Researcher: The target is the medium/long-chain acyl-CoA thioesterase YigI: MTIPSATLDLESARLVLAAQPFANLVGTEITGFGDGRATLIVPIRAEIGQQFGYVHGGALSYLADNTLTFAAGTVLGPNVLTVGFTITYLRPARGARLRAEAVVTGSTRRQAVVNCEIYAESDDAEPVLCALAQGTTRTVERDLRP

The starting antibody Fv, numbered sequentially along each chain, is: VH: QVQLQESGPGLVKPSETLSLTCTVSGFSLSDHPVHWVRQAPGKGLEWLGVIHVGIGTHYNTPFTSRLTISVDTSKNQFSLKLSSVTAADTAVYYCARGLSNDENHWGQGTLVTVSS VL: EIVLTQSPDFQSVTPKEKVTITCRASQSVYKSLHWYQQKPDQSPKLLIKHASELLSGIPSRFSGSGSGTDFTLTINSLEAEDAATYYCQQSLYLPITFGQGTKLEIK

Backbone model:
């Protein structure tokens, strides 16, 4: 009997995120998780910036990847890997924080296609859409490799 | 209904290992993370750690070298072991679920006294 | 680690008066802030989740407000049974942390 795919809750998603050393280095937190959706937040700090003072594109790519994977986890369960994603950087990111929102747009038993939007936010301004991404995530049925 | 109940010895000698069990009913430990929290007499609440079997475990920083939380899913029990105890570990120990407040439940608590 | 600082630490209050307890977080926890009541020899009881959502079975004299770093628990028209210690708790970050507590007594 295979172990059935279980829906994680936000509390479990936080536990998964806390176990990721890179997410901890970046300062990533999760504020939404369920129903094909995930929301991750990153405080904007100098350590994730590029030479002109904006958020580094690599940090935005990481955030897209991580957020896509969490969103897929809501429908595929905890054992998922990103197959790949495309990101388009629309505007330079600056402000107090990044907010990434991902939504599963289609899935099979083993795969999910996920869209992600990344906003830069400040307390005194409208959110700015800085990047868009789409990716595919799939299940890993066992902890063992082929 | 969801219930959590702590059990274990009420008295532990200094330098020994404090060992507690929480027996749960009304839910599966495979489906929900569970926590240990303690409260020294007359003091506030102190979070010790969380476990979700098959997902992960996280311990509060001061306890990382002394604390082990484990689960026996077949018995619907999870446990706390805290090594090398001192009088500072005297507290009421609670097991709890839903501290992100997705169905919050606490055990009744059990007092553990560390004394010679 | 997120430090939650409650104010006041202690308050002695006349029945029927309004009580306000504050909780300040060392950095934003958005709406992931919860309030508990604890009476002597009892486990904590959740009153309000996500800053302002009153749990079923909790009297409507309790309310919560705030987001980010500054949060308030309000008890309108205090009752004798409300004498207890109150804690705020954040759940956005691990480790989960609690405020130091506010003890309310009835005059």
């Amino acid at each position: 009997m295979t172990i059935p795919s279980a829906t994680l809750d936000l509390e479990s998603a936080r536990l998964v995120l806390a176990a990721q050393p890179f997410a901890n280095l970046v300062g990533t937190e999760i504020t939404g998780f369920g129903d094909g959706r995930a929301t991750l937040i990153v405080p904007i700090r100098a350590e994730i910036g590029q030479q002109f003072g904006y958020v580094h594109g690599g940090a935005l790519s990481y955030l897209a990847d991580n957020t896509l994977t969490f969103a897929a986890g809501t429908v595929l369960g905890p054992n998922v890997l990103t197959v790949g994603f495309t990101i388009t950087y629309l505007r330079p990111a600056r402000g107090a924080r990044l907010r990434a929102e991902a939504v599963v747009t289609g899935s099979t038993r083993r795969q999910a296609v996920v869209n992600c939007e990344i906003y830069a936010e400040s307390d005194d301004a409208e959110p700015v859409l800085c990047a868009l991404a789409q990716g595919t995530t799939r299940t890993v049925e066992r902890d063992l490799r082929p | 209904q969801v219930q959590l109940q702590e059990s274990g010895p009420g008295l532990v000698k200094p330098s020994e290992t404090l060992s507690l069990t929480c027996t749960v009913s009304g839910f599966s430990l495979s489906d929900h993370p569970v926590h240990w929290v303690r409260q020294a007499p007359g003091k506030g609440l102190e979070w010790l750690g969380v476990i979700h079997v098959g997902i992960g475990t996280h311990y509060n920083t001061p306890f990382t070298s002394r604390l082990t939380i484990s689960v026996d899913t077949s018995k619907n029990q999870f446990s706390l072991k805290l090594s090398s105890v001192t009088a500072a570990d005297t507290a009421v120990y609670y097991c709890a679920r839903g501290l992100s407040n997705d169905e919050n439940h606490w055990g009744q608590g059990t007092l553990v006294t560390v004394s010679s | 680690e997120i430090v939650l600082t409650q104010s006041p630490d202690f308050q002695s209050v006349t029945p029927k008066e309004k009580v306000t307890i504050t909780c300040r977080a060392s950095q934003s926890v958005y709406k992931s802030l919860h309030w508990y009541q604890q009476k002597p020899d009892q486990s904590p009881k959740l009153l309000i989740k996500h800053a302002s959502e009153l749990l079923s079975g909790i009297p409507s004299r309790f309310s919560g407000s705030g987001s980010g770093t500054d949060f308030t628990l309000t008890i309108n028209s205090l009752e004798a049974e409300d004498a207890a210690t109150y804690y705020c708790q954040q759940s956005l970050y691990l480790p989960i942390t609690f405020g130091q507590g506010t003890k309310l007594e009835i005059k």

All structures and binding effects discussed here are inferred by computation, not measured.

What does light L92W do?

Modeller: Light L92, in CDR-L3, rests against target E29 and hydrogen-bonds to target R14 through its backbone. Tryptophan is strongly disfavored by the calculation, so the start remains the working design. The mutant has no reliable modelled placement, though the indole may simply be too bulky here.

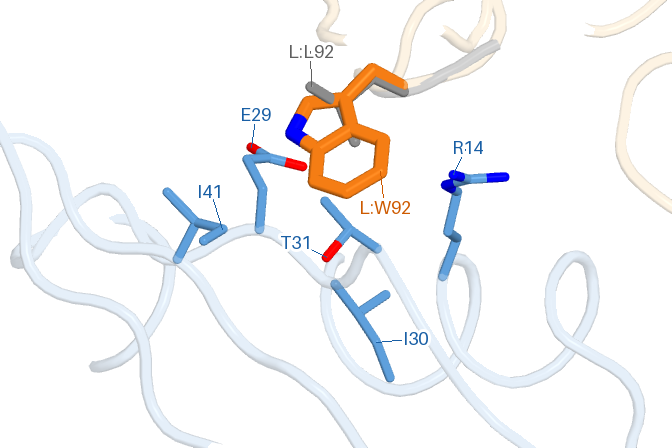
Light L92W overlaid on the earlier pose near target R14, E29 and I41, with the old side chain gray, the new one orange and target residues blue. Dashes in these pictures mark polar contacts in a single prediction; the discussion ignores those that don't recur across predictions.

Researcher: What about heavy E103K, in CDR-H3?

Modeller: The glutamate has no persistent contact with the target. Predicted binding is greatly improved, and this mutant becomes the working design. Lysine makes no lasting contact either, and heavy S100 loses its hydrogen bonds and packing with target E11, so contacts don't explain the gain. Reversing the charge may make the loop more compatible with acidic target residues such as D9 and E11.

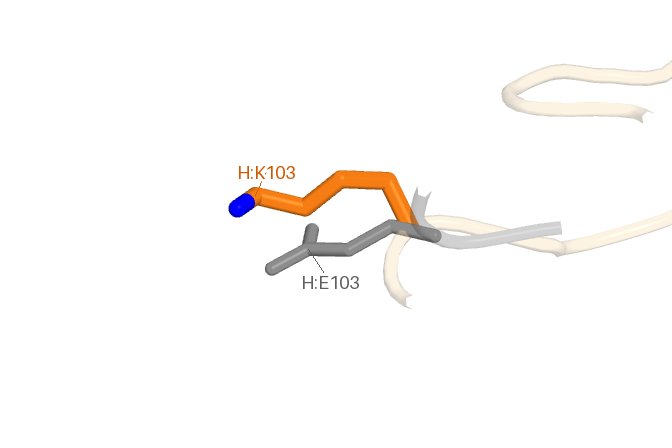
Heavy E103K, with no target residue close enough to draw.

Researcher: How does heavy D31T compare?

Modeller: Heavy D31, in CDR-H1, lies against target T7. The mutant scores below the working design and is set aside. Threonine only grazes that residue, perhaps because its branched side chain fits the surface less well.

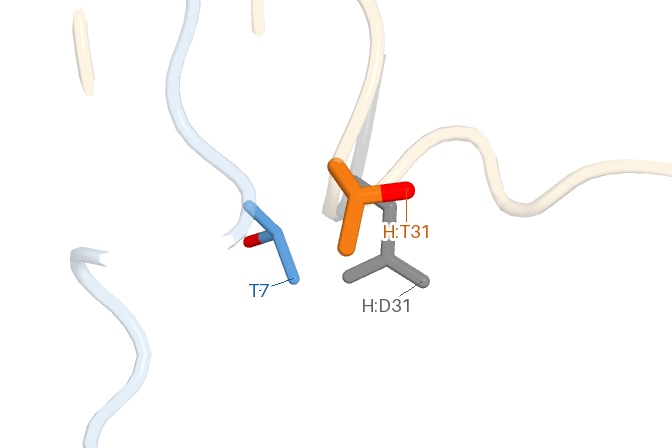
Heavy D31T beside target T7.

Researcher: And light L94T?

Modeller: This CDR-L3 leucine meets L15 on a target helix. The predicted effect is strongly negative, so leucine stays. No dependable pose emerges, but a smaller, more polar side chain would plausibly cover the target's hydrophobic leucine poorly.

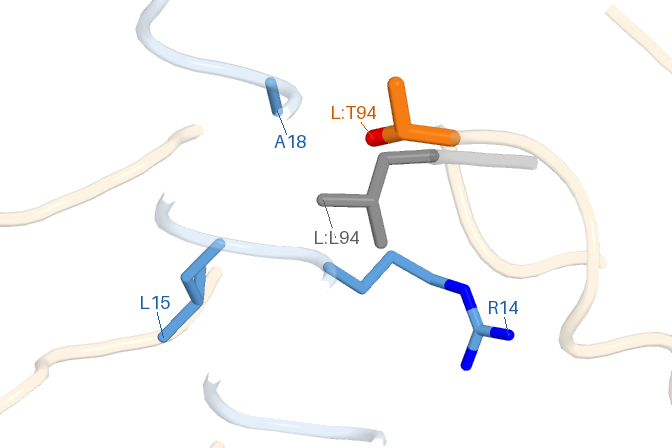
Light L94T superimposed on the earlier pose, with target R14, L15 and A18.

Researcher: What happens with heavy V50A?

Modeller: Heavy V50, in CDR-H2, also touches target L15. Alanine is predicted to weaken binding substantially and is not kept. It hardly reaches that leucine, which suggests that valine's methyl groups fill space needed for close hydrophobic packing.

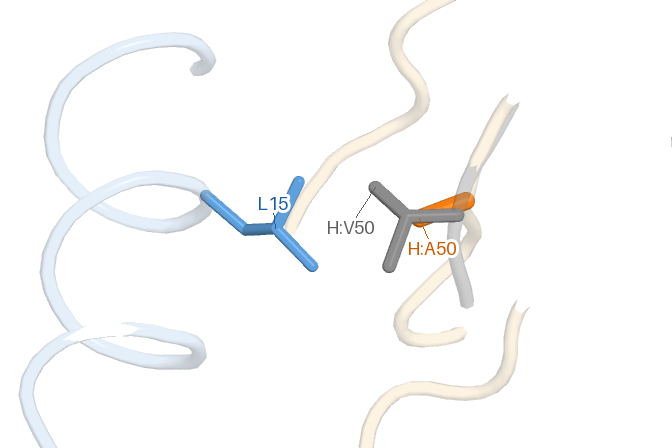
Heavy V50A next to target L15.

Researcher: Back in CDR-L3, what does light L92A do?

Modeller: In the working design, light L92 sits against target E29. Predicted binding is sharply reduced, and leucine is retained. The mutant's pose is too uncertain to assign contacts. With both alanine and tryptophan disfavored, the site seems to suit an intermediate size, perhaps enough to cover the glutamate's carbon chain without crowding it.

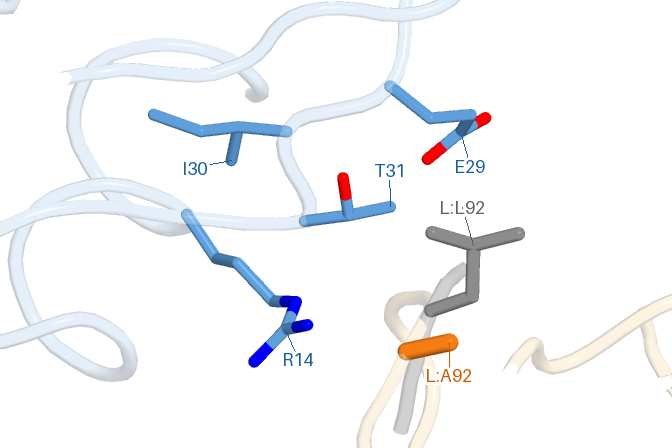
Light L92A with target R14, E29, I30 and T31.

Researcher: How about heavy D31S?

Modeller: This replaces the aspartate that leans on target T7. Predicted binding is essentially unchanged, so the working design keeps aspartate. Serine only brushes that target residue, as the threonine substitution does. A looser contact alone therefore cannot explain threonine's penalty, and its branching may matter more.

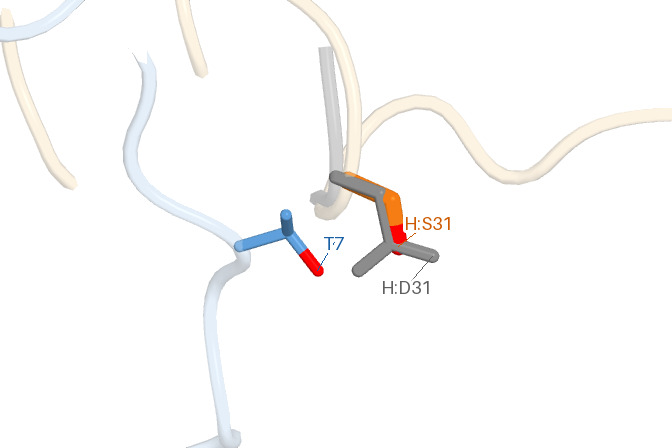
Heavy D31S alongside target T7.

Researcher: What is the effect of heavy L99Y?

Modeller: Heavy L99, in CDR-H3, hydrogen-bonds to target E11 through its backbone. The mutant scores far below the working design and is dropped. Its binding geometry is unresolved. Tyrosine has the same backbone groups, but its larger ring might push the loop out of position for that bond.

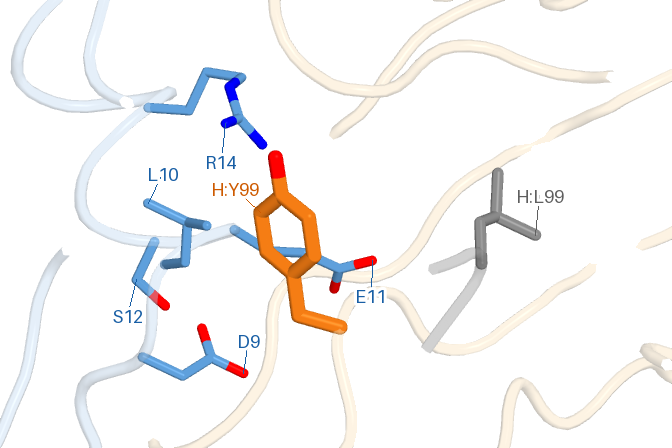
Heavy L99Y laid over the earlier pose, near target D9, E11, S12 and R14.

Researcher: And light L94F?

Modeller: The leucine's contact is with target L15. Phenylalanine is favored by the calculation and joins heavy E103K in the working design. The ring keeps that contact and extends to target R14 and A18. These residues lie together on the helix surface, so a broad, flat side chain probably covers the patch more completely.

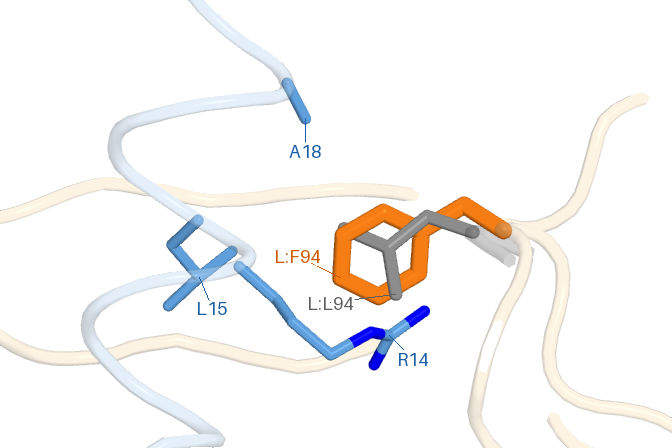
Light L94F with target R14, L15 and A18.

Researcher: What does heavy G98L do?

Modeller: This CDR-H3 glycine makes only glancing contact with target E11. The predicted effect is negative, so glycine remains. Leucine engages that glutamate no better. Heavy S100 and the backbone of heavy N101 gain hydrogen bonds to target D9, but heavy L99 loses its backbone bond to target E11. The loop appears to shift around the hydrophobic side chain at a net cost.

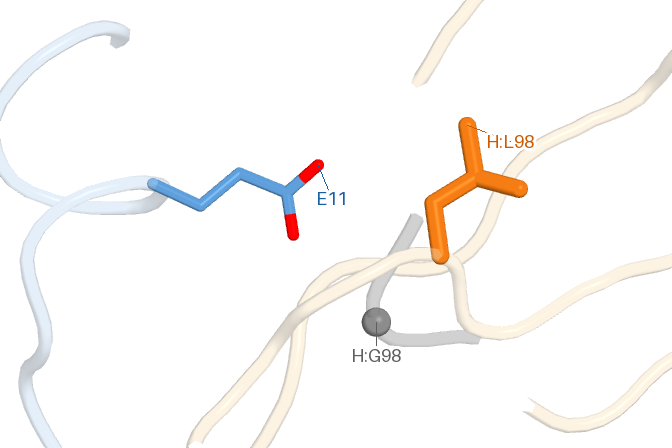
Heavy G98L near target E11.

Researcher: How does light F94I fare?

Modeller: The phenylalanine spans target R14, L15 and A18. Isoleucine is heavily disfavored by the calculation, and the ring stays. Of those contacts, only target L15 remains. Hydrophobicity alone seems insufficient, and reach and shape probably count too. Both isoleucine and threonine branch close to the backbone, which may be awkward here.

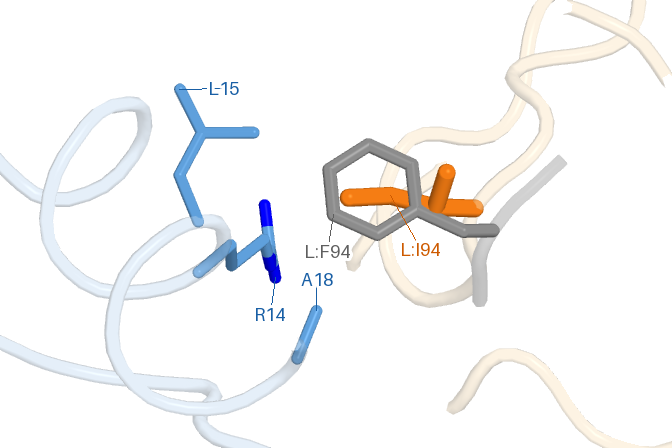
Light F94I beside target R14, L15 and A18.

Researcher: What about its neighbor, with light Y93H?

Modeller: The tyrosine lies against target E29, and its backbone hydrogen-bonds to target R14. Histidine is predicted to strengthen binding and is carried forward. It gives up that backbone bond but keeps the packing and adds a hydrogen bond to target E29. Light Y30, in CDR-L1, now bonds to the same glutamate. The smaller polar ring likely lets both residues offer donors to the carboxylate.

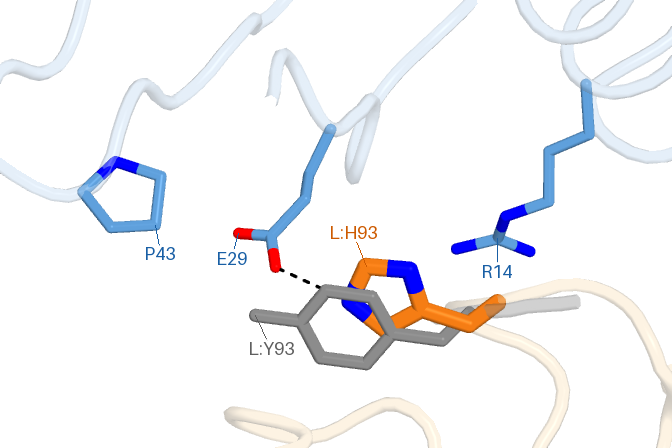
Light Y93H with target R14, E29 and P43.

Researcher: What happens with heavy G98T?

Modeller: The glycine again just skims target E11. This mutant scores about level with the working design and is not adopted. Threonine lightly touches target D9 and E11, while heavy S100 gains a backbone hydrogen bond to target E11 and heavy N101 bonds to target D9. Heavy L99 keeps its backbone bond, which may be why threonine is tolerated where leucine is not.

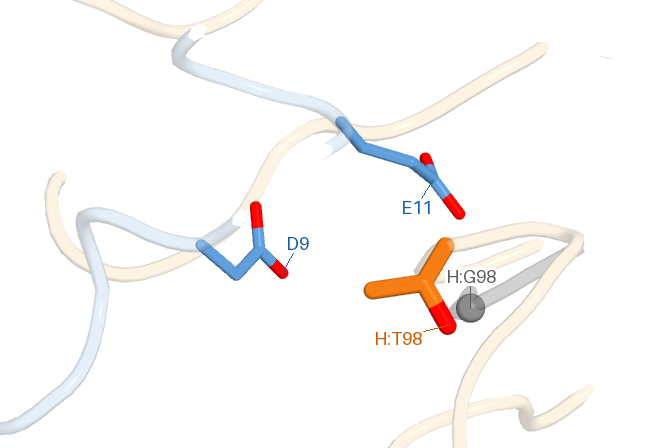
Heavy G98T near target D9 and E11.

Researcher: And heavy G54E, in CDR-H2?

Modeller: That glycine's backbone hydrogen-bonds to target R145. The predicted effect is roughly neutral, leaving the working design as it is. Glutamate finds no stable partner, and heavy H52 loses its hydrogen bond to target S12. Heavy I55 leaves target P78 and gains contact with target S12, L15 and V16. The new packing may offset the lost bonds.

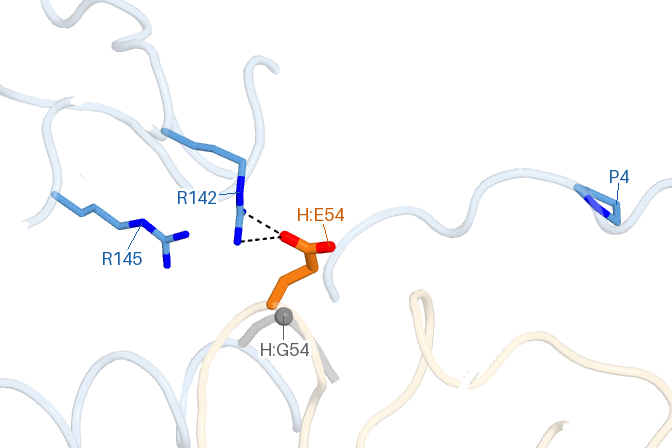
Heavy G54E with target P4, R142 and R145.

Researcher: How does heavy G98N compare?

Modeller: Glycine offers only its marginal contact with target E11. Predicted binding is about the same with asparagine, so glycine is kept. The new residue sits against target E11 and hydrogen-bonds to it and to target D9, which also gains a bond from heavy N101. These bonds may merely repay the cost of stripping water from polar groups.

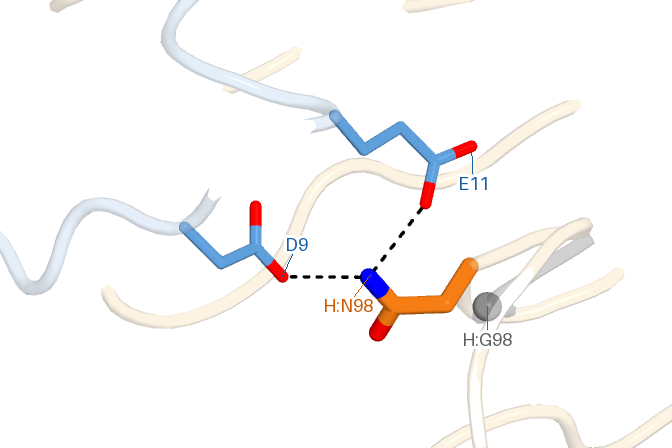
Heavy G98N beside target D9 and E11.

Researcher: Which design comes out best overall?

Modeller: It combines heavy E103K with light Y93H+L94F, scores far above the start and has a confidently predicted interface: VH: QVQLQESGPGLVKPSETLSLTCTVSGFSLSDHPVHWVRQAPGKGLEWLGVIHVGIGTHYNTPFTSRLTISVDTSKNQFSLKLSSVTAADTAVYYCARGLSNDKNHWGQGTLVTVSS VL: EIVLTQSPDFQSVTPKEKVTITCRASQSVYKSLHWYQQKPDQSPKLLIKHASELLSGIPSRFSGSGSGTDFTLTINSLEAEDAATYYCQQSLHFPITFGQGTKLEIK

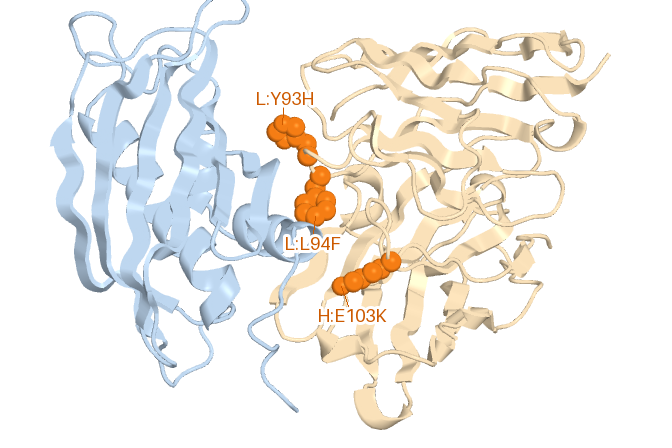
The whole final complex, with the target pale blue, the binder pale orange and side chains that differ from the start as orange spheres.

Researcher: What does this target want from a binder?

Modeller: The predictions favor hydrophobic cover around target L15, with valine at heavy 50 and a phenylalanine at light 94 that also reaches target R14 and A18. They favor polar partners for the nearby charges. Target E11 bonds to heavy H35 and the heavy L99 backbone, target R14 to light S32 and S91, and target E29 to light Y30 and H93, though several of these positions are not varied. Leucine is preferred among the residues compared at light 92 and heavy 99, and lysine over glutamate at heavy 103, even without direct contact.

The calculations argue against shrinking heavy V50 or light L92, placing large aromatics at light 92 or heavy 99, and using threonine or isoleucine at light 94. Threonine at heavy 31 and leucine at heavy 98 carry smaller penalties, while extra hydrogen bonds around heavy 98 bring no predicted advantage.